# Mutations of a minibinder against a Gcp-like protein

The target is a Gcp-like domain-containing protein from Candidatus Uhrbacteria.

Target sequence: MFTLLIRAQDIHFFEIGLGQNNFLLQQKREELSPEQLLLCITQALEQWHISQAHISKMIVVTGPGSCTASRMSVTIANTFAYVHHLPLVALSADPQESLIQIWTRALVEPARIVAMPTYTQKPHITFSYS

Starting binder sequence: MSEDARDARNLSINVMKMHDWLGAKEPLAFVIEAENPPPEVEKEIREAARELSEETDFEIDVEVEPDPDDPSITRFTVIVQPKPKNQ

Here is the predicted structure of the unmutated complex.
């Protein structure tokens, strides 16, 4: 069973990590727009030969960064965790922090039901479940 | 199109696509809130819902109402439900 880490602090690229047994095993960085984050995730799992059904925990970086990237990444993580009833760890990260540093910090963070974006500016658009 | 409309469309599409990709069998309802949205926001959310309803086994409805606590905020409630099997 695997942990999926998603990070979208910049509007031009994303990082996706795959972990197991407290180890970050795979990571991928893609230069894509925020609306392509789901495609990026599906392609990464296919490349790693992992079914989305084998993900047992989510980690999302909530920001800081662009409102669009933060909102999209958090929304995707929340939906994944909601549909599959997964524990979800949410944390903010300095943009200079490496993915392995973020992974390590996340291992000791409590899980949440819902993650909230960390905005640096007032968002025009917000998302929630009904 | 405005940036807000593009953001709302992209959020709606990705949530609905992921709900389908994850193999969800249960309904999903989500709300997009926008401050003083231009008309294009509602148009794009409804178009995204129609497109995803055509591509999936889900019936998708959009309800639009002002936030009861802040009239500058418009709430777009998107309700994703399994399509009836006997129709």
């Amino acid at each position: 069973m695997f942990t999926l880490l998603i990070r979208a602090q910049d509007i031009h690229f994303f990082e996706i990590g795959l972990g197991q047994n407290n180890f970050l095993l795979q990571q991928k960085r893609e230069e894509l727009s925020p609306e392509q984050l789901l495609l990026c995730i599906t392609q990464a799992l296919e490349q790693w030969h992992i079914s989305q059904a084998h993900i047992s925990k989510m980690i999302v970086v909530t920001g800081p960064g662009s409102c669009t990237a933060s909102r999209m990444s958090v929304t995707i993580a929340n939906t994944f965790a909601y549909v599959h009833h997964l524990p979800l760890v949410a944390l903010s990260a300095d943009p200079q922090e490496s993915l392995i540093q973020i992974w390590t910090r996340a291992l000791v963070e409590p899980a949440r039901i819902v993650a909230m974006p960390t905005y640096t500016q007032k968002p025009h658009i917000t998302f929630s479940y009904s | 199109m405005s940036e807000d409309a593009r953001d709302a469309r992209n959020l709606s599409i990705n949530v609905m696509k992921m709900h389908d990709w994850l193999g969800a069998k249960e309904p999903l309802a989500f709300v997009i809130e926008a401050e003083n949205p231009p008309p294009e926001v509602e148009k794009e959310i409804r178009e995204a819902a129609r497109e995803l309803s055509e591509e999936t086994d889900f019936e998708i409805d959009v309800e639009v109402e002002p936030d009861p606590d802040d009239p500058s905020i418009t709430r777009f409630t998107v309700i994703v439900q399994p399509k009836p099997k006997n129709q």

All structures and effects described here are computed predictions, not measurements.

## 1. N14K

With N14K, predicted affinity is much lower. Asn14, on the binder's first helix, rests against target Met72. Lysine keeps that contact and hydrogen-bonds to the backbone of target Glu35, but the pose shifts and binder Val15 leaves target Phe127. A long, charged side chain may fit poorly here.

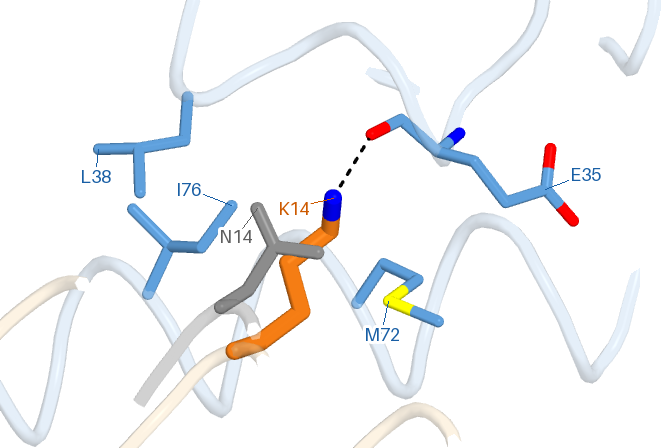
N14K near target Glu35, Leu38, Met72 and Ile76, with the old side chain gray, the new one orange and target residues blue. Here and below, any dashes link polar atoms that lie close in one sampled model; the text goes by what most predictions agree on, which may be fewer bonds.

## 2. M18L/F30L

M18L/F30L is predicted to impair binding severely. Helix residue Met18 contacts target Leu38, Ile76, Thr79 and Phe80, and the shorter leucine no longer reaches Phe80. On the binder's first strand, Leu30 retains phenylalanine's partners, target Phe127 and Tyr129. Either mutation could be responsible.

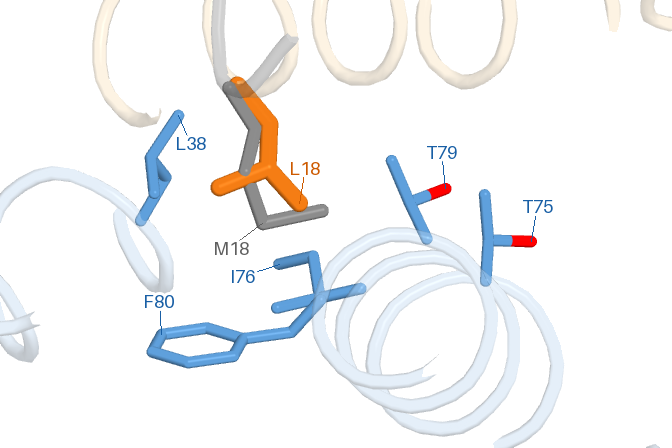
M18L with target Leu38, Thr75, Ile76, Thr79 and Phe80.

## 3. N14T

N14T raises predicted affinity and becomes the running best. Threonine keeps asparagine's contact with target Met72 and adds Leu38 and Ile76. Its compact, methyl-bearing side chain probably suits this hydrophobic patch better than an amide does.

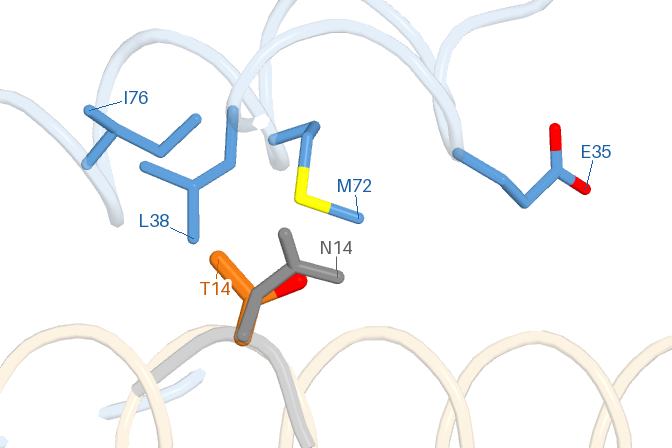
N14T with target Glu35, Leu38, Met72 and Ile76.

## 4. V15R/P27Q

Predicted affinity falls sharply with V15R/P27Q. Helix residue Val15 lies against target Phe127, while loop residue Pro27 has no consistent partner. The mutant cannot be placed reliably on the target, so its contacts are unknown. Burying a charge or loosening the loop could each contribute.

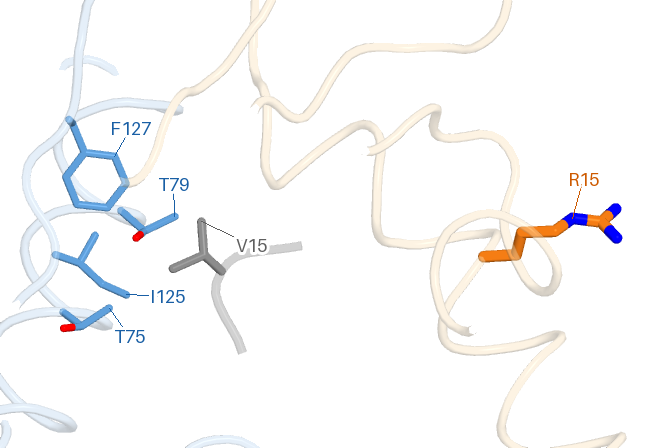
V15R laid onto the earlier design's pose, with target Thr75, Thr79, Ile125 and Phe127.

## 5. T14L

T14L is predicted to impair binding. Leucine keeps threonine's contacts with target Leu38, Met72 and Ile76 and also touches Thr75. Since this extra hydrophobic contact brings no benefit, size or shape probably matters as well.

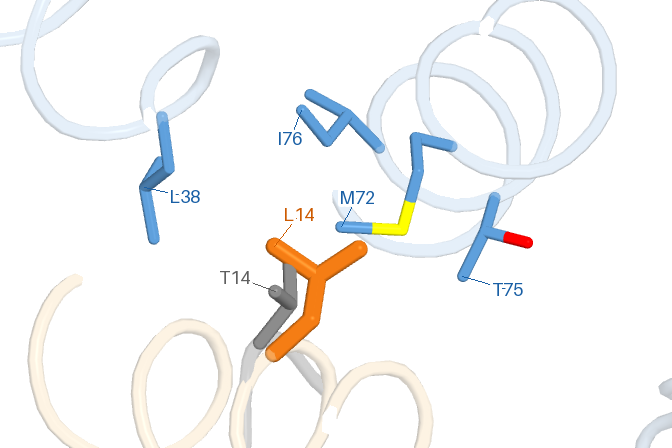
T14L with target Leu38, Met72, Thr75 and Ile76.

## 6. F30Y

For F30Y, predicted affinity is far lower. Binder Phe30 sits against target Phe127, and tyrosine touches both Phe127 and Tyr129. The added hydroxyl finds no hydrogen-bond partner on the target and may be costly to accommodate, but the contacts do not explain so large a loss.

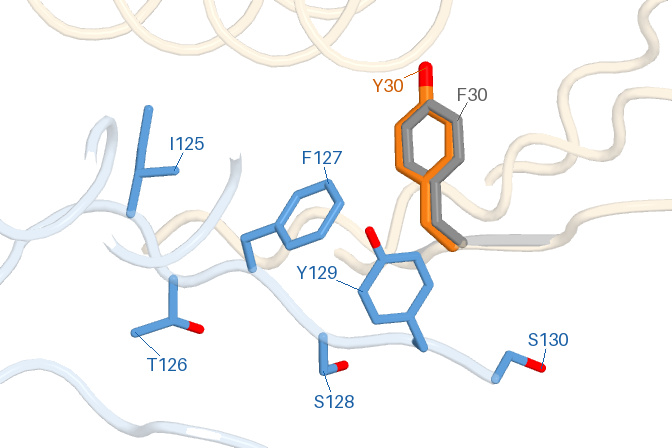
F30Y beside target Ile125 through Ser130.

## 7. M18Y

M18Y leaves predicted affinity about the same and is not kept. Tyrosine preserves methionine's contacts, including target Phe80, and hydrogen-bonds to the backbone of Ile76. The pose shifts: binder Asp4 gains a salt bridge to target Arg71, while binder Val15 loses Phe127. Gains and losses may cancel.

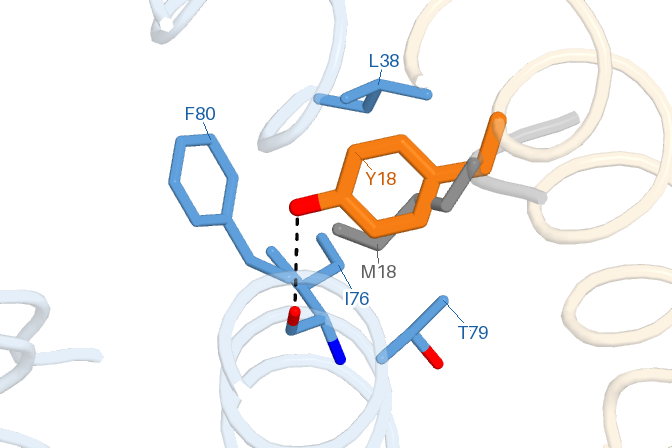
M18Y with target Leu38, Ile76, Thr79 and Phe80.

## 8. W21L

Predicted affinity is lower with W21L. Trp21, on the binder's first helix, spreads across target Leu38, Thr42, Leu45, Gln52 and Phe80. Leucine keeps the backbone hydrogen bond to Gln52 but packs only against Leu38, suggesting that this broad surface needs the large indole ring.

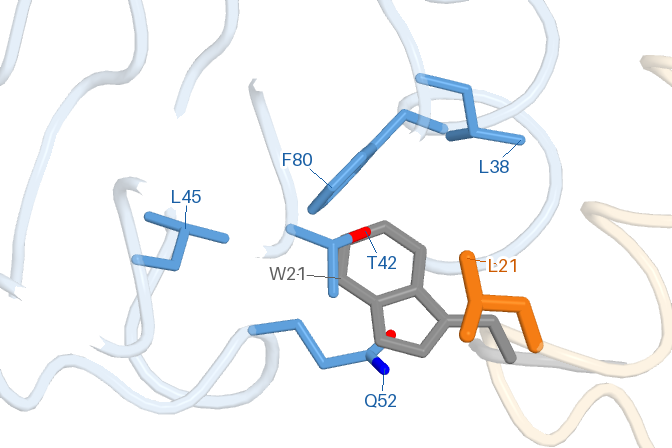
W21L with target Leu38, Thr42, Leu45, Gln52 and Phe80.

## 9. E35K

E35K is predicted to weaken binding. The binder's Glu35, on its first strand, forms a salt bridge with target Lys122, whereas lysine makes no lasting target contact. The reversal removes an attraction and may introduce repulsion.

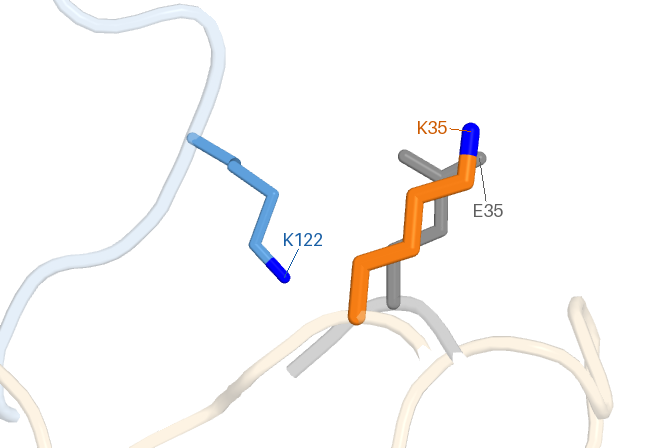
Binder mutation E35K with target Lys122.

## 10. T14Q/E33D

T14Q/E33D lowers predicted affinity. Gln14 trades threonine's hydrophobic packing for hydrogen bonds to the backbone of target Glu35 and Leu38. On the strand, Glu33 only grazes target His124, while Asp33 makes a backbone hydrogen bond with Thr126. The lost packing is a plausible cause, though the mutations are not separated.

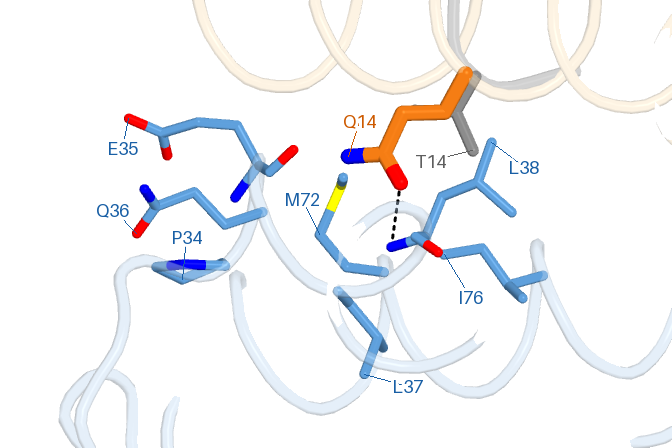
T14Q with target Pro34 through Leu38, Met72 and Ile76.

## 11. A24Y

A24Y is predicted to impair binding. Ala24, in the loop after the binder's first helix, touches target Val83. Tyrosine keeps that contact and adds Tyr82, but its ring may be too bulky for the loop to settle well.

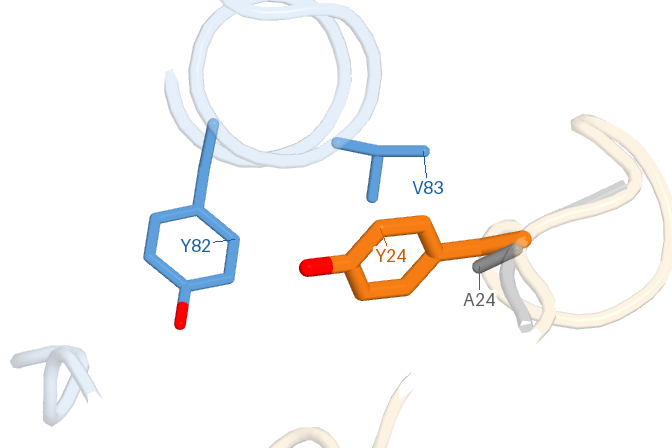
A24Y with target Tyr82 and Val83.

## 12. V15F

With V15F, predicted affinity drops steeply. Valine's contact with target Phe127 disappears, and phenylalanine merely brushes Thr79 and Tyr129. Neighbouring binder Thr14 also loses target Leu38. The larger side chain probably disturbs the seating of the helix.

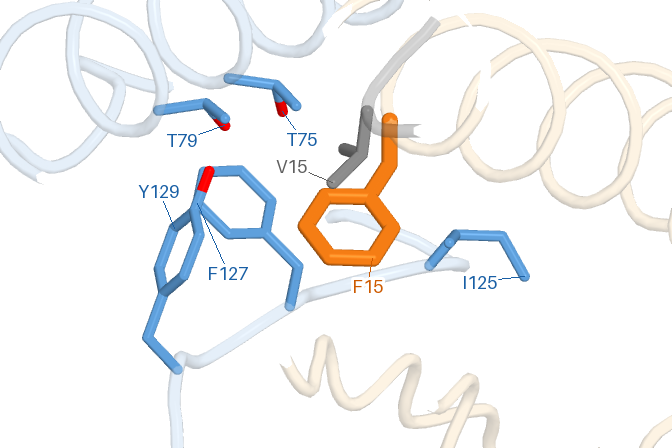
V15F with target Thr75, Thr79, Ile125, Phe127 and Tyr129.

## 13. A24V

Predicted affinity is higher with A24V, which joins N14T in the running best. Like alanine, valine contacts only target Val83, perhaps more fully and without tyrosine's bulk. The backbone hydrogen bond from binder Leu22 to target His84 disappears, as it does in several poorer mutants, so it seems dispensable.

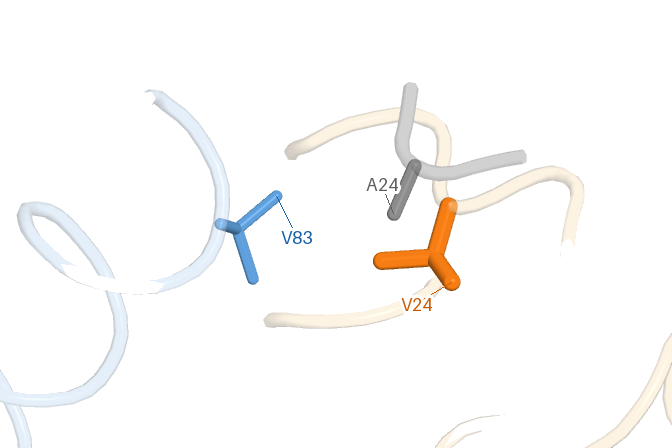
A24V with target Val83.

## 14. L28K/E35A

L28K/E35A is predicted to impair binding greatly. On the binder's first strand, Lys28 still touches target Tyr82, but puts a charge where leucine offered a nonpolar surface. Ala35 keeps the backbone hydrogen bond with target His124 and loses the salt bridge to Lys122. Both mutations may contribute.

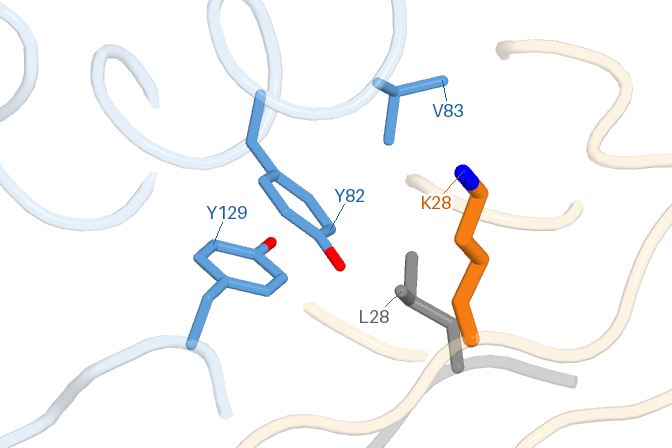
L28K with target Tyr82, Val83 and Tyr129.

## 15. L28H

L28H gives much lower predicted affinity. Leucine leans on target Tyr82, whereas histidine holds no stable contact. Together with the preceding mutant, this suggests that binder position 28 favors a nonpolar side chain.

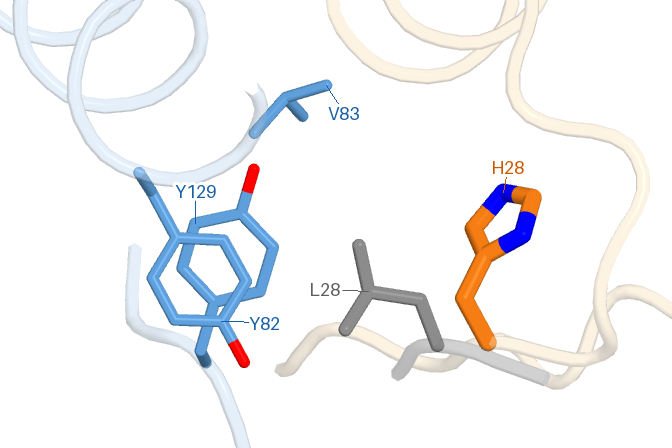
L28H with target Tyr82, Val83 and Tyr129.

## 16. F30H/I32D

Predicted affinity is essentially unchanged by F30H/I32D, and the running best stands. The pose shifts, with His30 meeting target Thr75 instead of Phe127 and Tyr129. Ile32, on the same strand, scarcely touches target Ile125 and Thr126, whereas Asp32 forms a salt bridge with Arg71 and a hydrogen bond with Tyr119. These may offset the lost aromatic packing.

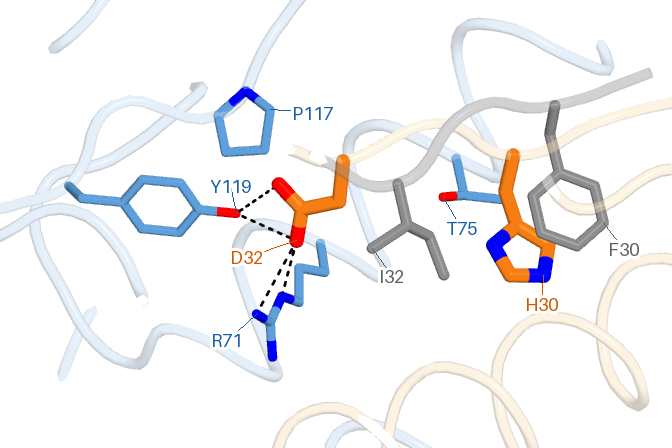
I32D and F30H, with the old binder laid onto the new pose, near target Arg71, Thr75, Pro117 and Tyr119.

## 17. E3D/L11I

E3D/L11I is predicted to improve binding and is kept. Both mutations lie in the first helix. Glu3 grazes target Thr68 and Asp3 grazes Arg71, while Ile11 retains leucine's contacts with target Arg71, Met72 and Thr75. The pose shifts, bringing binder Glu26 into a hydrogen bond with target Tyr82, binder Leu28 against Thr79 and binder Ile32 against Arg71. This repositioning may explain the gain, but neither mutation can be credited alone.

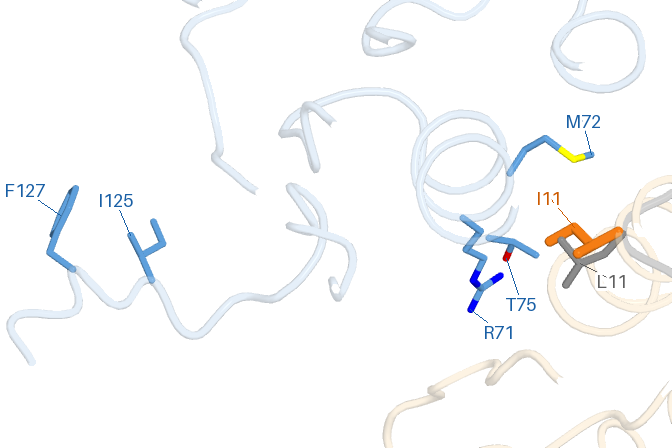
L11I with target Arg71, Met72, Thr75, Ile125 and Phe127.

## The final design and the target's preferences

The best design carries E3D/L11I/N14T/A24V. Its predicted affinity is far higher than that of the starting binder, and its interface is modelled with confidence.

Final binder sequence: MSDDARDARNISITVMKMHDWLGVKEPLAFVIEAENPPPEVEKEIREAARELSEETDFEIDVEVEPDPDDPSITRFTVIVQPKPKNQ

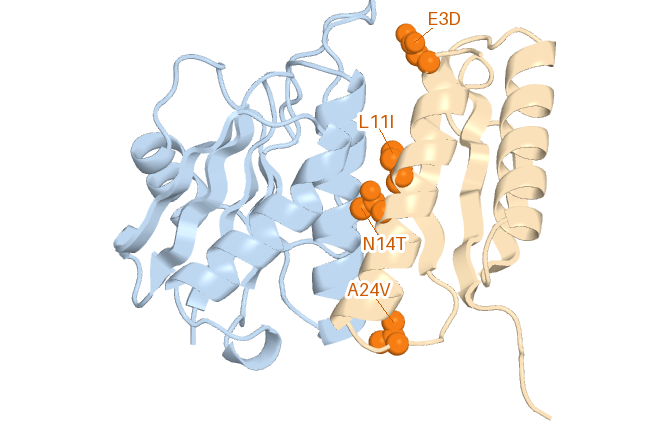
The final complex, with the target pale blue, the binder pale orange and side chains that differ from the start as orange spheres.

The predictions favor a binder helix that lays a largely hydrophobic face on the target's helices. Binder position 11 carries an aliphatic side chain against target Met72 and Thr75. Position 14 does best with compact threonine against Leu38, Met72 and Ile76. Position 18 accepts methionine or tyrosine, both of which reach Phe80, and position 21 favors broad tryptophan. Beyond the helix, valine at 24 suits target Val83, and leucine at 28 suits Tyr82.

Polar contacts flank this core in the final model: binder Asp4 and Asp7 pair with target Arg71, and binder Glu26 with Tyr82, although none is tested by mutation. The binder's first strand now meets target Arg71, Thr75 and Met116 in place of Lys122 and the segment from His124 to Ser130, so lessons from positions 15, 30 and 35 may depend on the earlier pose.

Within that limit, the predictions argue against longer side chains at binder position 14, aromatic bulk at 15 or 24, a smaller residue at 21, polar residues at 28, tyrosine at 30 and a positive charge at 35. Additional contacts alone do not reliably raise predicted affinity.